Client: The target is a flavodoxin domain-containing protein from Betaproteobacteria, possibly just one domain: MPKALIVFATEDGQTAKVASRLAEALAAAGVEVALRDCARGDAGAHLAAYDGVVIGSGIHFGHAAKPLLALVKGHRAVLATRHTAFFSVSLSAGGPNRDPDAAKRHLVQFSEETGLQPDLSASFAGAIRHSRYGFLRTILAHFSLRKTGLPEPGDHEYTDWKAVGAFAEAFAKRLASPKR

My starting nanobody is: DVQLVESGGGLVQAGGSLRLSCAASGFTSSIASMYWGRQAPGKGREWVSGIRGDDGSIAYASSVKGRFTISRDNAKNTLYLQMNNLKPEDTALYYCVKYVLTRRGGPGDYKAANYWGQGTQVTVSS

How does it sit?

Consultant: All structures and binding outcomes here are computed, not measured. Numbering runs sequentially along each chain, not by an antibody scheme. The binder's CDR3 lies along a target strand, with G108, Y110 and A112 making backbone hydrogen bonds to D37, L35 and V33. CDR2 faces a target helix, where the binder's R52 pairs with E24, and D54 and D55 with R21.

Client: What do L101P and Y110S in CDR3 do?

Consultant: They are predicted to destabilize the complex greatly, leaving no reliable pose. Both original residues contact the target's L35. Proline restricts the backbone and serine removes a ring, so either could unsettle the loop.

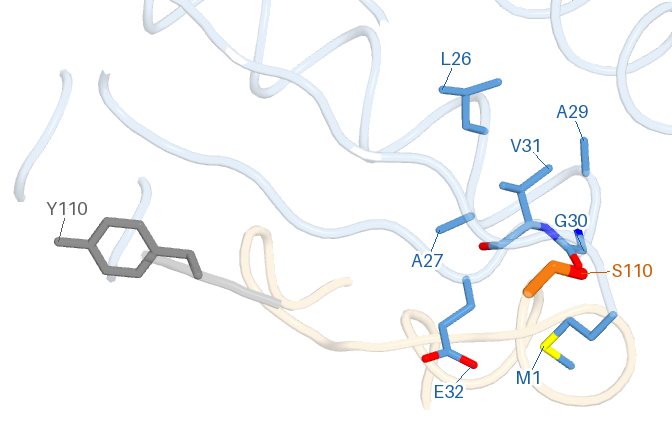
Y110S overlaid on the earlier pose near target A27, V31 and E32, with old side chains gray, new ones orange and target residues blue. Throughout, dashed lines are the polar contacts of just the one model drawn; the description keeps to bonds found in a majority of the models.

Client: And Y99F with R103P, also in CDR3?

Consultant: Predicted binding is stronger, so this variant becomes the current lead. Position 99 gives up a hydrogen bond to the target's S20 backbone, but still rests on A23 and E24 and now reaches A27. A nonpolar ring plausibly suits those alanines. Neither residue at 103 makes steady contact, though proline might contribute by stiffening the loop.

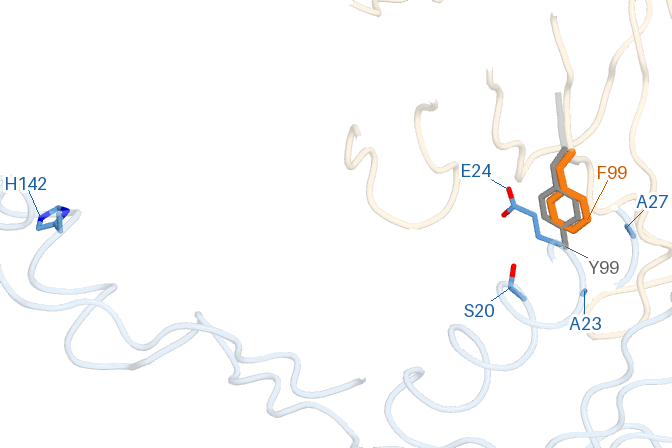
Y99F beside target S20, A23, E24 and A27.

Client: What about D54N and D55G in CDR2?

Consultant: That is a large predicted loss, with no dependable placement. Both aspartates form salt bridges with the target's R21, and D55 also with K17. Neutralizing both probably leaves this basic patch without a partner.

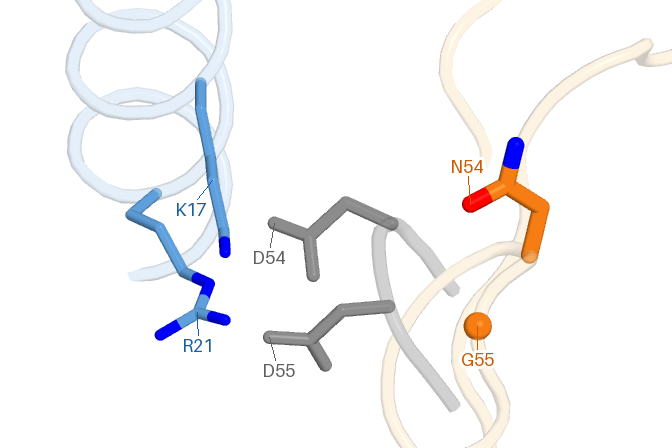
D54N and D55G overlaid on the earlier pose near target K17 and R21.

Client: How do G108D, D109V and K111W in CDR3 fare?

Consultant: The variant is predicted to bind far worse, and its position is uncertain. Valine cannot keep D109's salt bridge to the target's R36, and G108D puts an acid beside the target's D37. Tryptophan adds bulk where K111 only grazes the strand.

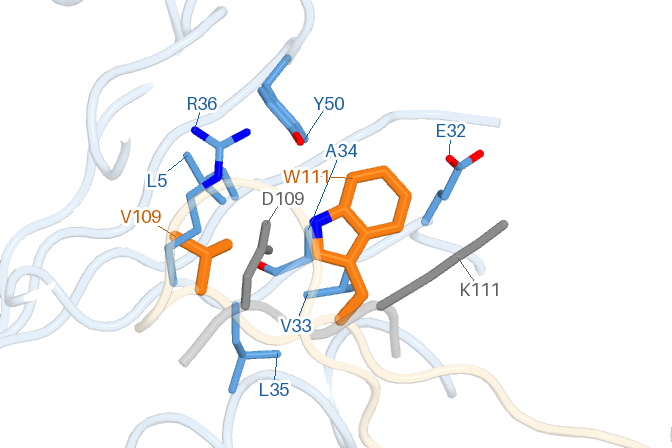
K111W and D109V overlaid on the earlier pose near target E32 through R36.

Client: Suppose we make F99I and D109N.

Consultant: Predicted binding is much weaker, with no trustworthy pose. Isoleucine replaces the flat ring lying on the target helix, and asparagine removes the charge facing the target's R36. Either could be responsible.

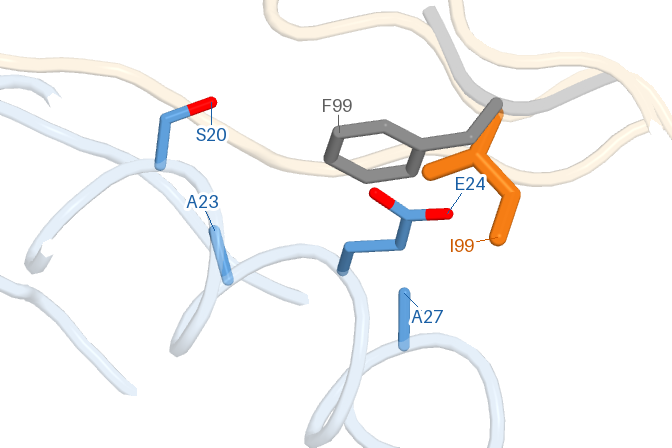
F99I overlaid on the earlier pose near target A23, E24 and A27.

Client: What happens with S57Y in CDR2, plus G106Q and Y110W?

Consultant: They bring a large predicted loss. W110 keeps the backbone bond to the target's L35 and reaches F8, while Y57 and Q106 offer little contact. However, the binder shifts, losing R52's salt bridge to E24 and both aspartates' packing against K17. The local gain seems to come at CDR2's expense.

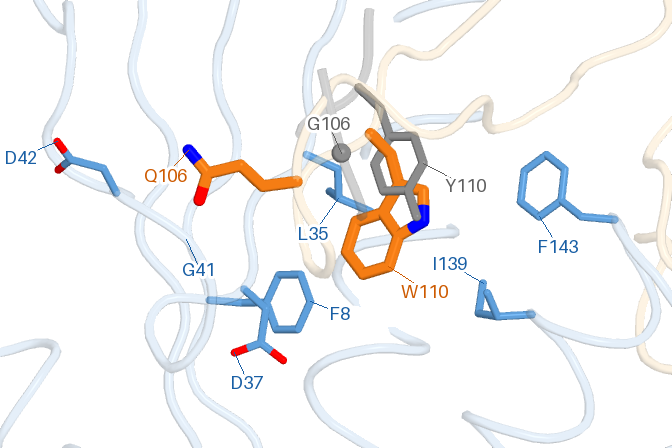
Y110W and G106Q with target F8, L35, G41 and D42.

Client: And D54S, R104L and D109S?

Consultant: These are predicted to destabilize the complex severely, and no clear pose emerges. Leucine removes a positive charge near the target's R36, which might help, but the serines give up salt bridges to both R21 and R36.

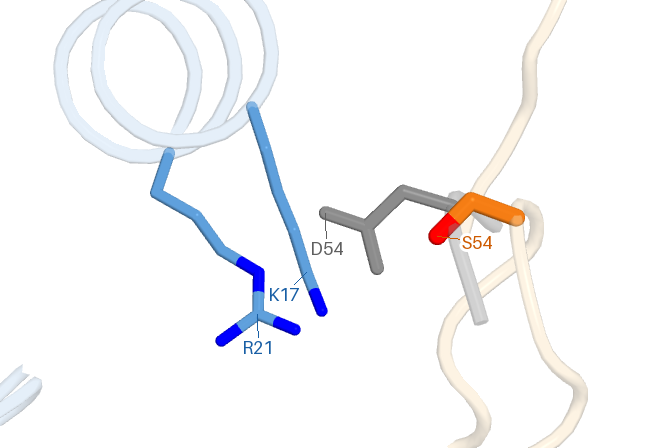
D54S overlaid on the earlier pose near target K17 and R21.

Client: How about R52N, S57A and G105D?

Consultant: This variant is predicted to bind much worse. In CDR3, D105 gains a salt bridge to the target's R40 but sits near the acidic D42. In CDR2, A57 makes no steady contact, while N52 loses the target's E24 and only brushes R21. That weakened hold on the helix may outweigh the new bridge.

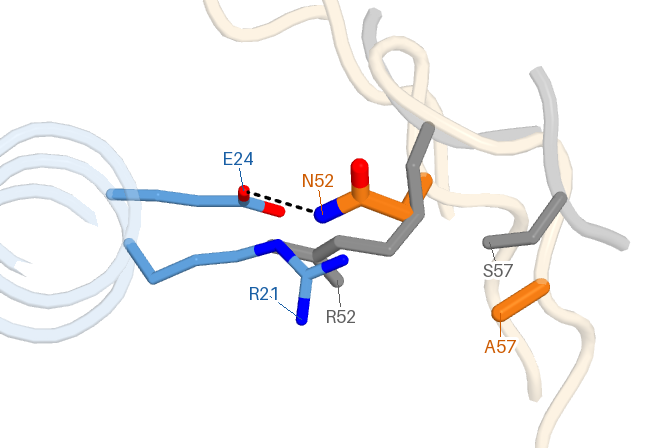
R52N and S57A near target R21 and E24.

Client: What about S33K in CDR1, with L101I and G108N?

Consultant: Predicted binding is far weaker. K33 turns a hydrogen bond with the target's E24 into a salt bridge, and N108 keeps its backbone bond to D37. But the pose moves, I101 leaves the target's L35 for S20, and R52 loses R21 and E24. The lysine may displace R52 from their shared partner.

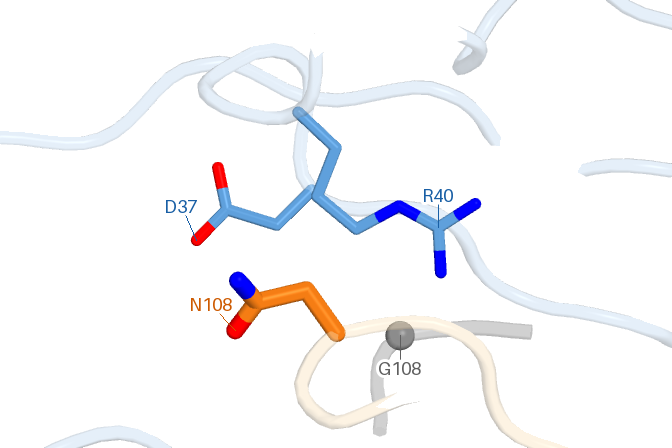
G108N beside target D37 and R40.

Client: And R52W with G108K?

Consultant: The predicted loss is large, with no reliable placement. Tryptophan cannot reproduce R52's salt bridge to the target's E24, and lysine may crowd the turn where glycine meets the target's D37.

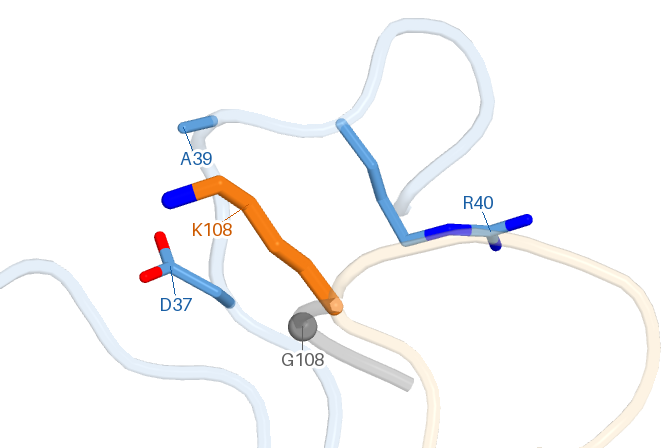
G108K near target D37, A39 and R40.

Client: What do D54E, G106N and Y110H do?

Consultant: They are predicted to weaken binding. H110 retains the backbone bond to the target's L35 but loses the packing, and N106 has no steady partner. The binder shifts, both CDR2 acids lose their salt bridges to the target's R21, and S33 releases E24. The smaller, more polar ring may support the pose less well.

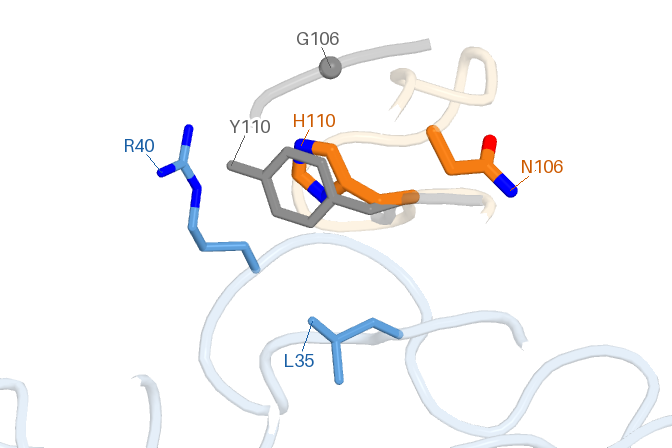
Y110H and G106N near target L35 and R40.

Client: How do F99L, Y110V and K111E fare?

Consultant: Predicted binding falls sharply, and the pose is unresolved. Two rings that rest on the target's helix and strand disappear, while E111 would bring an acid near the target's E32.

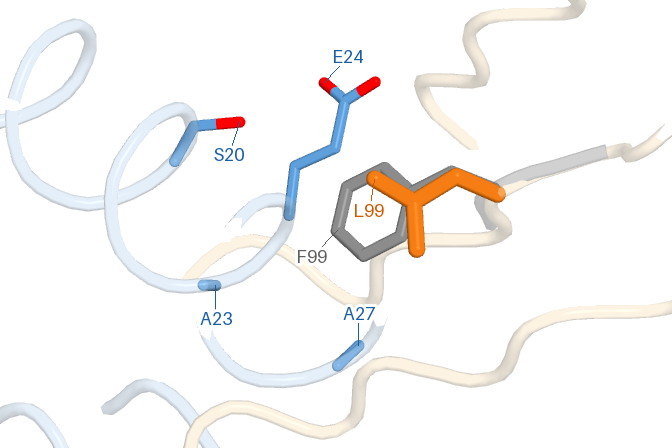
F99L overlaid on the earlier pose near target A23, E24 and A27.

Client: What about I31D in CDR1, with R52H and L101V?

Consultant: They are predicted to stabilize the complex, giving a new current lead. H52 still lies against the target's R21 and hydrogen bonds to E24, probably avoiding arginine's repulsion with R21. V101 keeps the contact with L35, and position 31 still has no steady partner. As the pose adjusts, the binder's Y35 reaches A28 and S57 bonds to R21, though D55 stops packing on K17.

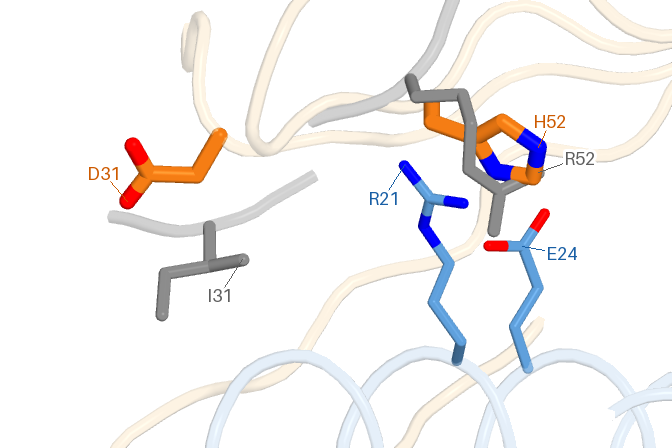
R52H and I31D, with target R21 and E24.

Client: And D54E, D109E and N114F?

Consultant: This is a predicted gain, and it becomes the current lead. The longer E54 keeps the salt bridge to the target's R21 and reaches H142 and W161, despite lying near E24. E109 restores a bridge to R36, which D109 lacks in the preceding lead. At CDR3's end, F114 trades a hydrogen bond to A27's backbone for packing on A27 and A28. The shifted binder adds hydrogen bonds from Y35 to E24 and framework W47 to A28, while D55 loses its K17 bridge. D54E also appears in a losing variant, so its value may depend on the surrounding residues.

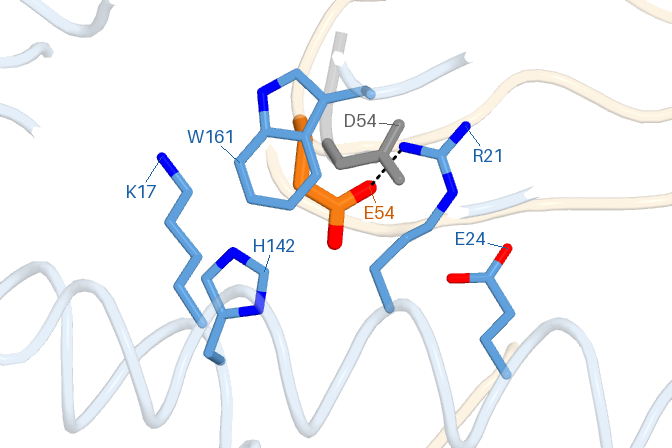
D54E near target K17, R21, H142 and W161, with the old binder overlaid on the new pose.

Client: What happens with E54Q, F99L and Y110W?

Consultant: The variant is predicted to bind far worse, with no credible pose. Glutamine removes a charge facing the target's R21, and leucine removes the ring on A23 and E24. Tryptophan may fit poorly where Y110 now meets L35 and F143.

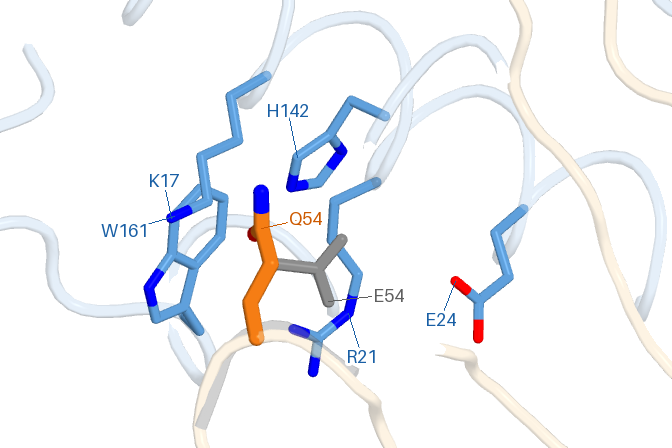
E54Q overlaid on the earlier pose near target K17, R21, H142 and W161.

Client: Which design is best overall?

Consultant: The one carrying I31D, R52H, D54E, Y99F, L101V, R103P, D109E and N114F. It has a confidently modelled interface and is predicted to bind far better than the start: DVQLVESGGGLVQAGGSLRLSCAASGFTSSDASMYWGRQAPGKGREWVSGIHGEDGSIAYASSVKGRFTISRDNAKNTLYLQMNNLKPEDTALYYCVKFVVTPRGGPGEYKAAFYWGQGTQVTVSS

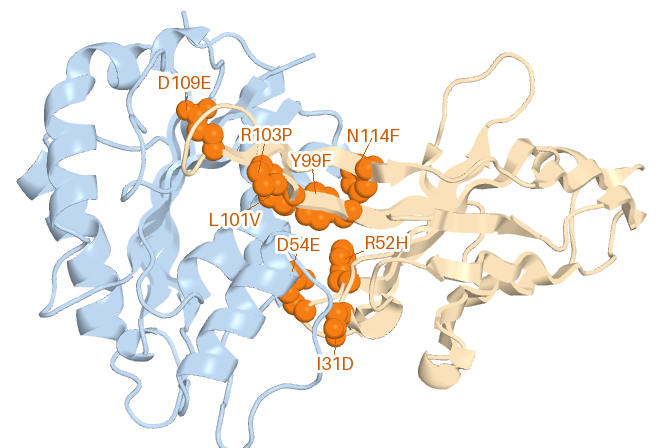
The final complex, with the target pale blue, the binder pale orange and changed side chains as orange spheres.

Client: So what does this target want?

Consultant: Since mutations come in groups, individual roles are inferences. The predictions favor preserving CDR3's backbone pairing with the target's V33, L35 and D37, with glycine at binder position 108 and tyrosine at 110. They favor acids at 54 and 55 facing R21 and at 109 facing R36, with lysine at 111 opposite E32. The target's E24 suits hydrogen bonds from the binder's S33, Y35 and H52. Phenylalanines at 99 and 114 cover the helix around A23 and A28, while the compact V101 and P103 meet F143 and L145.

They disfavor neutralizing those acids, replacing the ring at 99 with an aliphatic side chain, or gaining a local contact that pulls CDR2 away from the helix.